# A minibinder against a rosid cytochrome P450

A phenylalanine on a strand of this rosid cytochrome P450 marked the binding site, which also took in a largely nonpolar helical surface and loops at both ends of the chain. The binder was a helical miniprotein of 93 residues. Every structure and binding outcome described here was computed, and none was measured.

Target sequence: MSCLLHLSTKLLKRHSWRIEAIIVGGTDTTTVTISWALSLLLNHRDVLKKAQNELDTFVGKDRLVEESDIKNLVYLQAIIKETTRLYPAAPLSVPHESVEDCITGGYFIPAGTRLLVNISKLQRDPKVWSDPDEFRPERFLTTQKHMDVRGQNFEFIPFGSGRRVCPGISFALQVLQLNLATLLQSFEITTLFDEPVDMREGAGLTNLKATPLNVVFTPRLPPHLYE

Starting binder sequence: PPITLEEFLEEFERIIERLEEAARNGSKEEFRETARELMALVKRYAEQTGNEVFYAFYGQITIMYLLARATGNTSGYISFAREVLRYIRENLQ

Folding the sequences together gives this model.
């Protein structure tokens, strides 16, 4: 048996190129957000295919996606925005304590007051968002094109806003975009039994899925790119 | 020649120690070469034993390598590799 024949037989029969993975969110917002993004894409295969077509168009299949490619991946970026709108990793903002007495909205607020923002509710307000519970990345290509994860619009603050916005937001966004792009370029992604993904949210301050995501990764690229 | 589970685990840990050193030194090329050695070790042991668990670890280590290569997150890769080693030591003896 030649090495070529052995490799072909192994790929077809052993599922060595099929990787069953359980994706568990820790306290890392990037991993939590990737878990939600993959779950949404598995329930919206047309969106998944469209994202993969974008990668195939701007990057191709003969090299791995790089950071310099991200600017061309506007649909991928819209997927990430829509994911963080629907499933923010910290759906209640971290406690903020006022530094000084102030008046806002006509209310006196003493120094030391703790404020929590319900980001999940804010980002689903039907007065702002058409069909607020739908996963529709196209909204960030059209009506909400101006919106950005950095909290410059009070309607969309997945990482908070003002002085308390996450200081590592640019790096976190870069890591998130590149991780998702790499996974979608490198693998066909499926569920074990073609079942819908359970989208229930767990309890706690970090917005974990109630059930871990269980996926199958099948290589999409030439074999040498995985070695 | 075939290697024992003990020899596999010793080599696995030696490679992790080299990954840690390459990361401390900031040597991207050494880190990548060493990570490929880890993937090759796990692949070879999976092929030697025919054990689906080691094929699964090879796949997971490969995914984590691609992510680390793309993002520069060497500490995440090393942490994952140490979790795999711990799992094998605790559950597959």
């Amino acid at each position: 048996m030649s090495c070529l024949l052995h490799l072909s037989t192994k790929l077809l029969k052993r599922h060595s190129w099929r990787i069953e993975a359980i994706i568990v969110g820790g306290t890392d917002t990037t991993t939590v957000t990737i878990s939600w993004a993959l779950s949404l894409l598995l329930n919206h295969r047309d969106v998944l295919k469209k994202a993969q077509n974008e990668l195939d168009t701007f990057v191709g299949k003969d090299r791995l996606v790089e950071e310099s490619d991200i600017k061309n991946l506007v649909y991928l970026q819209a997927i990430i925005k829509e994911t963080t709108r629907l499933y923010p990793a910290a759906p209640l903002s971290v406690p903020h304590e006022s530094v000084e007495d102030c008046i806002t909205g006509g209310y006196f607020i003493p120094a030391g007051t703790r404020l929590l923002v319900n980001i999940s509710k804010l980002q689903r307000d039907p007065k702002v968002w058409s069909d607020p519970d739908e996963f529709r990345p196209e909204r960030f290509l059209t009506t909400q094109k101006h919106m950005d994860v950095r909290g410059q619009n009070f309607e969309f603050i997945p990482f908070g806003s003002g002085r308390r916005v996450c200081p590592g937001i640019s790096f976190a966004l870069q890591v998130l975009q590149l991780n998702l792009a790499t996974l979608l370029q490198s693998f066909e992604i499926t569920t074990l039994f073609d079942e819908p993904v359970d989208m229930r949210e767990g309890a706690g301050l970090t917005n974990l899925k109630a059930t871990p995501l269980n996926v199958v990764f099948t290589p999409r690229l030439p074999p040498h790119l995985y070695e | 020649p075939p290697i024992t589970l003990e020899e596999f685990l010793e080599e696995f840990e030696r490679i992790i120690e080299r990954l840690e050193e390459a990361a401390r030194n900031g040597s991207k090329e050494e880190f990548r070469e060493t990570a490929r050695e880890l993937m090759a070790l796990v692949k070879r042991y999976a092929e030697q034993t025919g054990n689906e668990v080691f094929y699964a670890f090879y796949g997971q280590i490969t995914i984590m390598y691609l992510l680390a290569r793309a993002t520069g997150n060497t500490s995440g890769y090393i942490s994952f590799a140490r979790e795999v080693l711990r799992y094998i030591r605790e559950n597959l003896q």

Each mutant was made from the running best and compared with it. The starting design held that place until a mutant displaced it.

## The binder's third helix and the patch around F187

In the binder's third helix, L66 rested against the target's F187 and Y226. The mutation L66Y made predicted binding much weaker. No reliable pose emerged, so the explanation could only be inferred: a rigid, hydroxyl-bearing ring may have fitted poorly beside these aromatic residues.

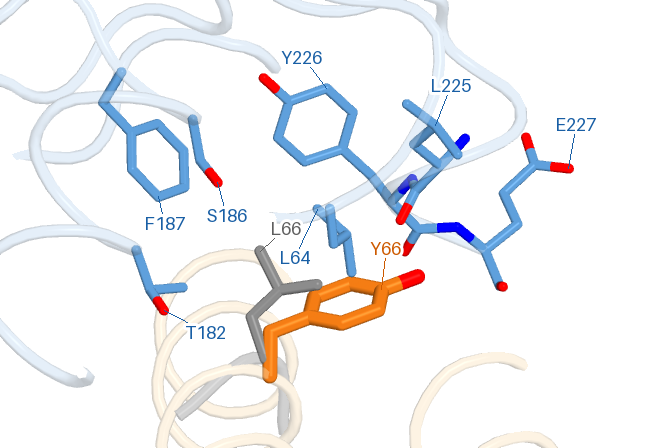
L66Y overlaid on the earlier pose near the target's F187 and Y226, with the old side chain gray, the new one orange and target residues blue. These views use one predicted model apiece and draw its polar contacts as dashes; a bond that most other predictions lack is treated as absent in the text.

L67D replaced the neighboring leucine, which lay on N179, T182 and L183 of a target helix. The calculation strongly disfavored it and could not place the binder with confidence. Burying a carboxylate without a compensating charge is costly, and the shorter side chain probably also gave up nonpolar contact.

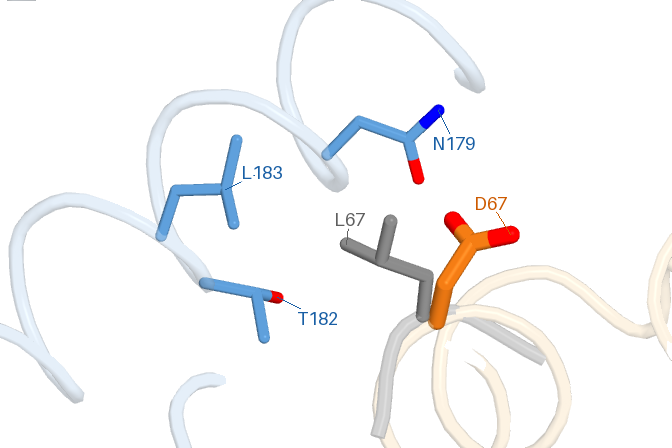
L67D overlaid on the earlier pose, beside the target's N179, T182 and L183.

E47K+L67T changed the same leucine along with a second-helix glutamate that had no persistent target contact. Predicted affinity decreased sharply, and the pose was again uncertain. Threonine, like aspartate, is shorter and more polar than leucine, which suggested a shared cause, although the charge reversal at 47 could have contributed.

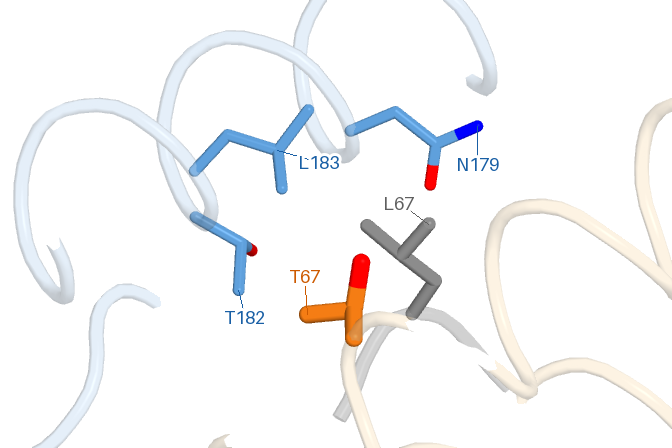
L67T with the target's N179, T182 and L183.

## The flanks of the patch

R36, in the binder's second helix, leaned on the target's terminal residue, E227. R36H was predicted to impair binding and yielded no dependable pose. Histidine is shorter than arginine and mostly neutral, so it may have been a poorer partner for this acidic chain end.

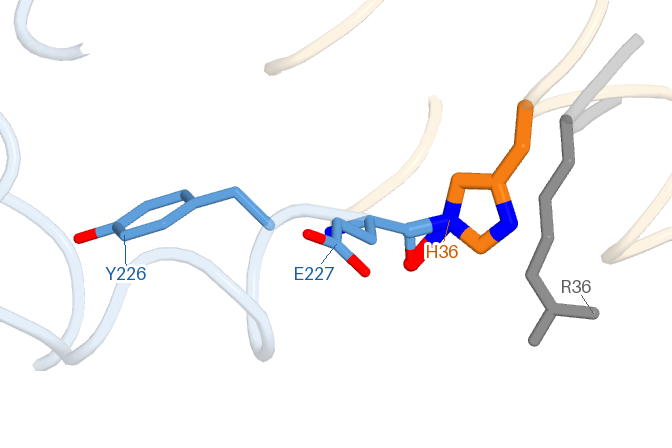
R36H near the target's Y226 and E227.

G50E+T71W altered a loop glycine that grazed the target's R14 and a third-helix threonine that met its L178. The predicted effect was negative, and the binder's placement was unresolved. Tryptophan might have crowded the target helix, or the loop might have needed glycine's flexibility; the pair could not distinguish these possibilities.

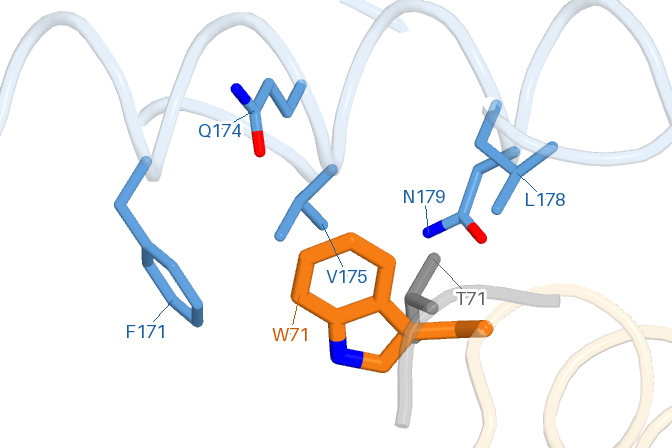
T71W beside the target's F171, V175 and L178.

## The nonpolar center

E52D+I63E+A70V changed three positions along the third helix. E52 had brushed the target's R14, I63 had nestled among I19, F187 and F217, and A70 had touched L178. Predicted binding was far weaker, with no trustworthy pose. A charge in the nonpolar cluster around position 63 was the likeliest cause, but it was not tested alone.

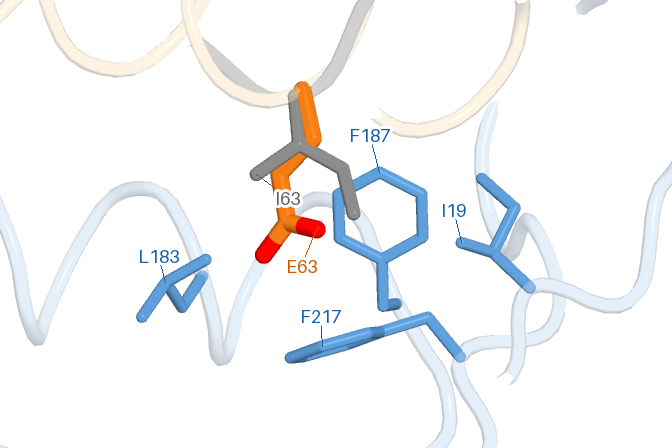
I63E overlaid on the earlier pose, among the target's I19, F187 and F217.

L66S put a small polar side chain in place of the leucine that met the target's F187 and Y226. This mutant was heavily disfavored by the calculation, which found no convincing arrangement of the complex. Together with the tyrosine result, it suggested that the position needed both leucine's size and its nonpolar character.

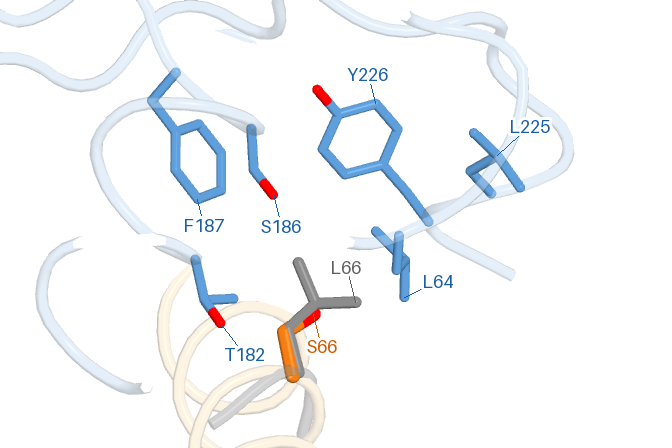
L66S overlaid on the earlier pose, near the target's F187 and Y226.

I63R, made alone, replaced the isoleucine facing the target's I19, F187 and F217. Predicted affinity fell steeply, and no pose could be assigned confidently. With both glutamate and arginine appearing in disfavored mutants, this cluster seemed unsuited to a charge of either sign.

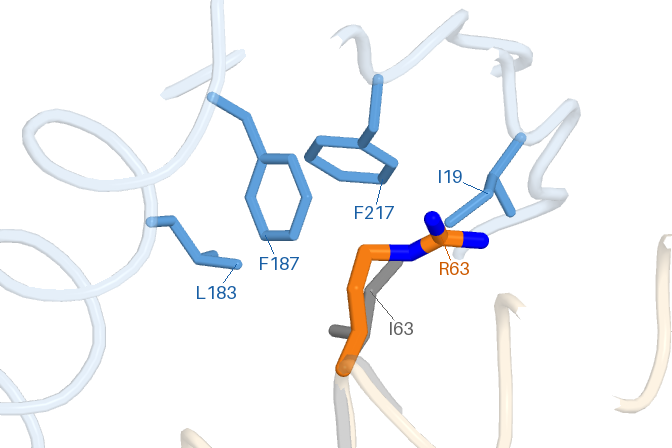
I63R overlaid on the earlier pose, among the target's I19, F187 and F217.

## The target's N-terminal loop and strand

A56Q lengthened a third-helix residue that had made no lasting contact with the target. Predicted binding was stronger, and this mutant became the running best. Q56 lay against the target's I19 and formed a hydrogen bond to the backbone of E20. Its amide apparently reached a polar group on the strand that alanine could neither reach nor satisfy.

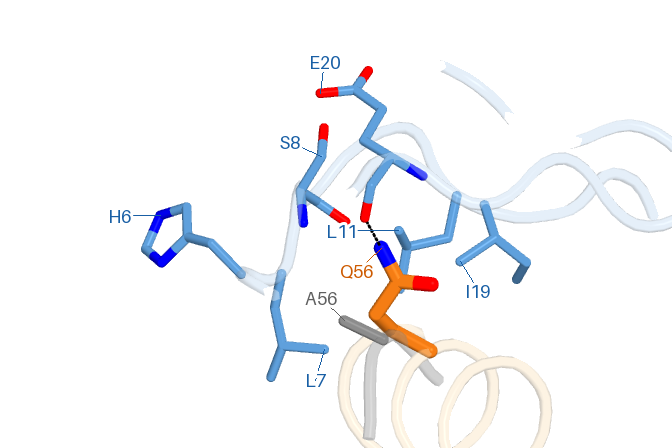
A56Q beside the target's I19 and E20.

Y55A+Y65F+G76S was built on that design. Y55 by then only skimmed the target's L11, while Y65 in the third helix and G76 in the fourth had no regular target partners. The calculation favored the combination, and all three mutations were carried forward. A55 met the target's R14, F65 lightly touched E227, and S76 grazed M1, S2 and C3. Meanwhile, the binder's Q60 lost contact with the target's L7, as did its R69 with the target's L64. These modest exchanges did not clearly explain the gain or single out one mutation.

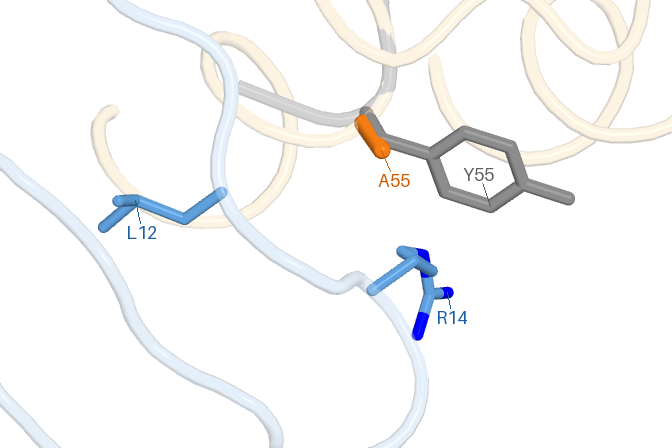
Y55A near the target's L12 and R14.

E52Y+E83S replaced two glutamates: E52 now rested on the target's L11, and E83, in the fourth helix, on L7. The predicted effect was strongly negative. Y52 made only glancing contact with S8 and T9, S83 had no stable partner, and the binder's F57 also let go of L7. A looser hold on the N-terminal loop was a plausible cause, though either mutation could have been responsible.

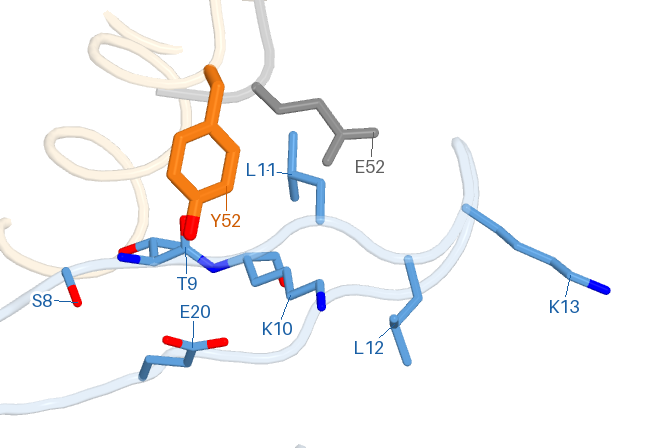
E52Y beside the target's S8, T9 and L11.

## The loop beyond the binder's third helix

N73Q+S75D changed a loop asparagine that just reached the target's M1 and a fourth-helix serine that lacked consistent target contact. Predicted affinity increased, and the pair joined the running best. Q73 settled against the target's F171 and V175, while D75 remained without a partner. Glutamine's extra methylene may have helped it reach this nonpolar surface, but an indirect contribution from D75 could not be excluded.

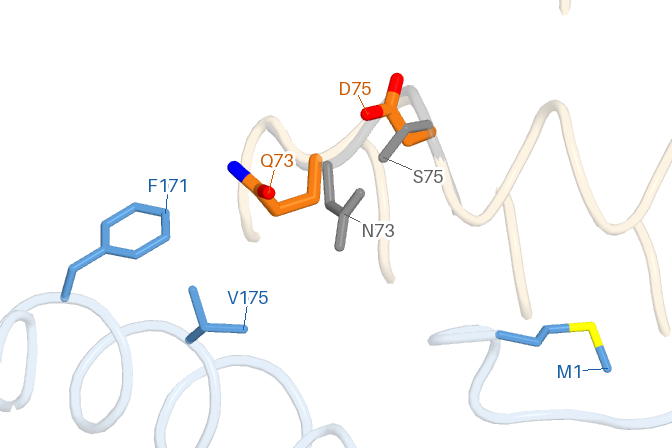
N73Q+S75D with the target's M1, F171 and V175.

## Between the target's two termini

Q60, in the third helix, formed hydrogen bonds to the target backbone at S8 and E20. Q60Y was predicted to impair binding severely. The tyrosine lay against L4 instead, and the binder shifted. Q56 gained contact with L7 but lost its backbone bonds to R18 and E20, while the binder's T62 parted from the target's Y226. The ring probably could not reproduce the amide's bridge between loop and strand.

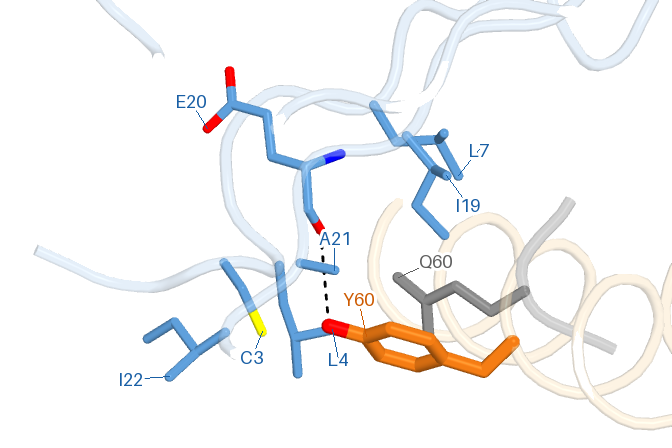
Q60Y near the target's L4, L7 and E20.

G59W+L66V+F80M changed a glycine that grazed the target's I19, the leucine on F187 and Y226, and a fourth-helix phenylalanine lying across C3, L5 and L7. Predicted binding was weaker. In an altered pose, W59 met the target's W17 and P219, V66 touched its L64 and Y226 but no longer F187, and M80 had no sustained contact. Q56 traded its backbone bonds for contact and a hydrogen bond with H15, and Q60 exchanged its E20 bond for contact with W17. The new interactions apparently did not repay the losses, for which no single mutation could be blamed.

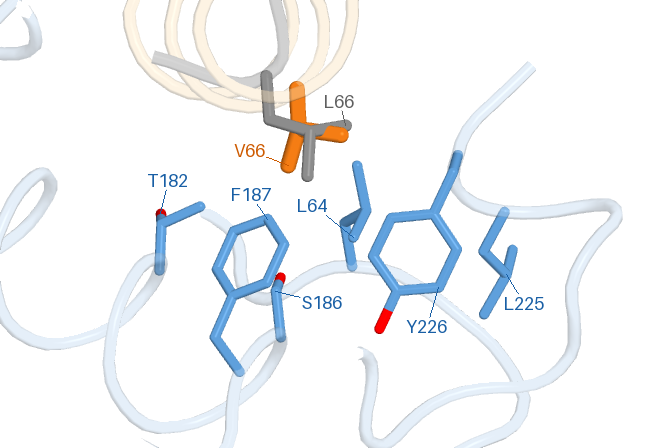
L66V near the target's L64, F187 and Y226.

M39Q+Q56A replaced a second-helix methionine resting on the target's E227 and the glutamine bonded to the backbone of R18 and E20. The calculation disfavored the pair. Q39 formed a hydrogen bond to the backbone of Y226, but A56 merely brushed W17, the pose moved, and Q60 lost its bond to E20. This agreed with the earlier benefit of Q56 alone, although M39Q may have shared in the loss.

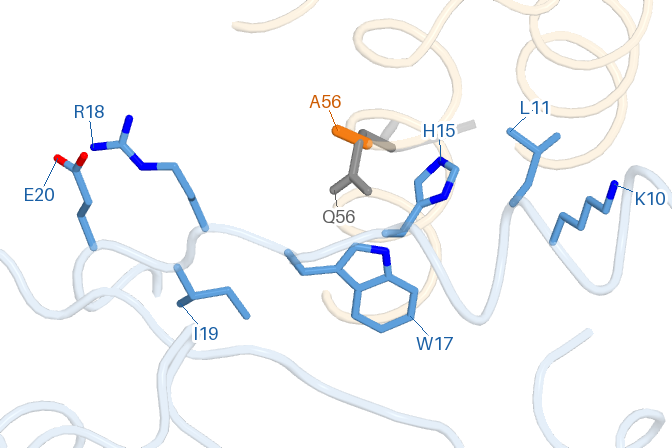
Q56A near the target's W17, R18 and E20.

## The resulting interface

The overall best design carried Y55A+A56Q+Y65F+N73Q+S75D+G76S. Its predicted binding was much stronger than that of the starting design, and its interface was modelled with confidence.

Final binder sequence: PPITLEEFLEEFERIIERLEEAARNGSKEEFRETARELMALVKRYAEQTGNEVFAQFYGQITIMFLLARATGQTDSYISFAREVLRYIRENLQ

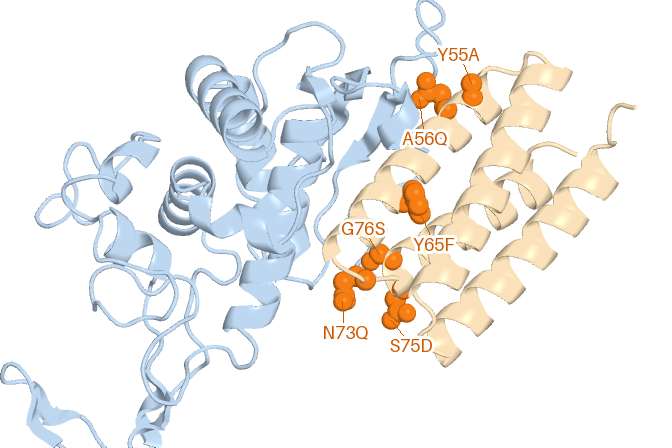
The whole final complex, with the target pale blue, the binder pale orange and the side chains that differ from the start as orange spheres.

The predictions favored an aliphatic center on the binder's third helix: I63 against the target's L5, I19, F187 and F217, L66 against F187 and Y226, and L67 against N179, T182 and L183. Beside it, they favored glutamines at 56 and 60, whose amides bonded to the target backbone at S8, R18 and E20.

At the margins, the favored design kept R36 and M39 on the target's E227 and covered the N-terminal loop with E52, F57, M64, F80 and Y87. Q73 lay on F171 and V175, though its benefit was seen only together with D75. Apart from R36, these marginal positions were not tested singly.

The predictions argued against charge at 63 or 67, tyrosine or serine at 66, tyrosine at 60 and histidine at 36. They also disfavored new contacts bought at the expense of the glutamines' hydrogen bonds to the target backbone.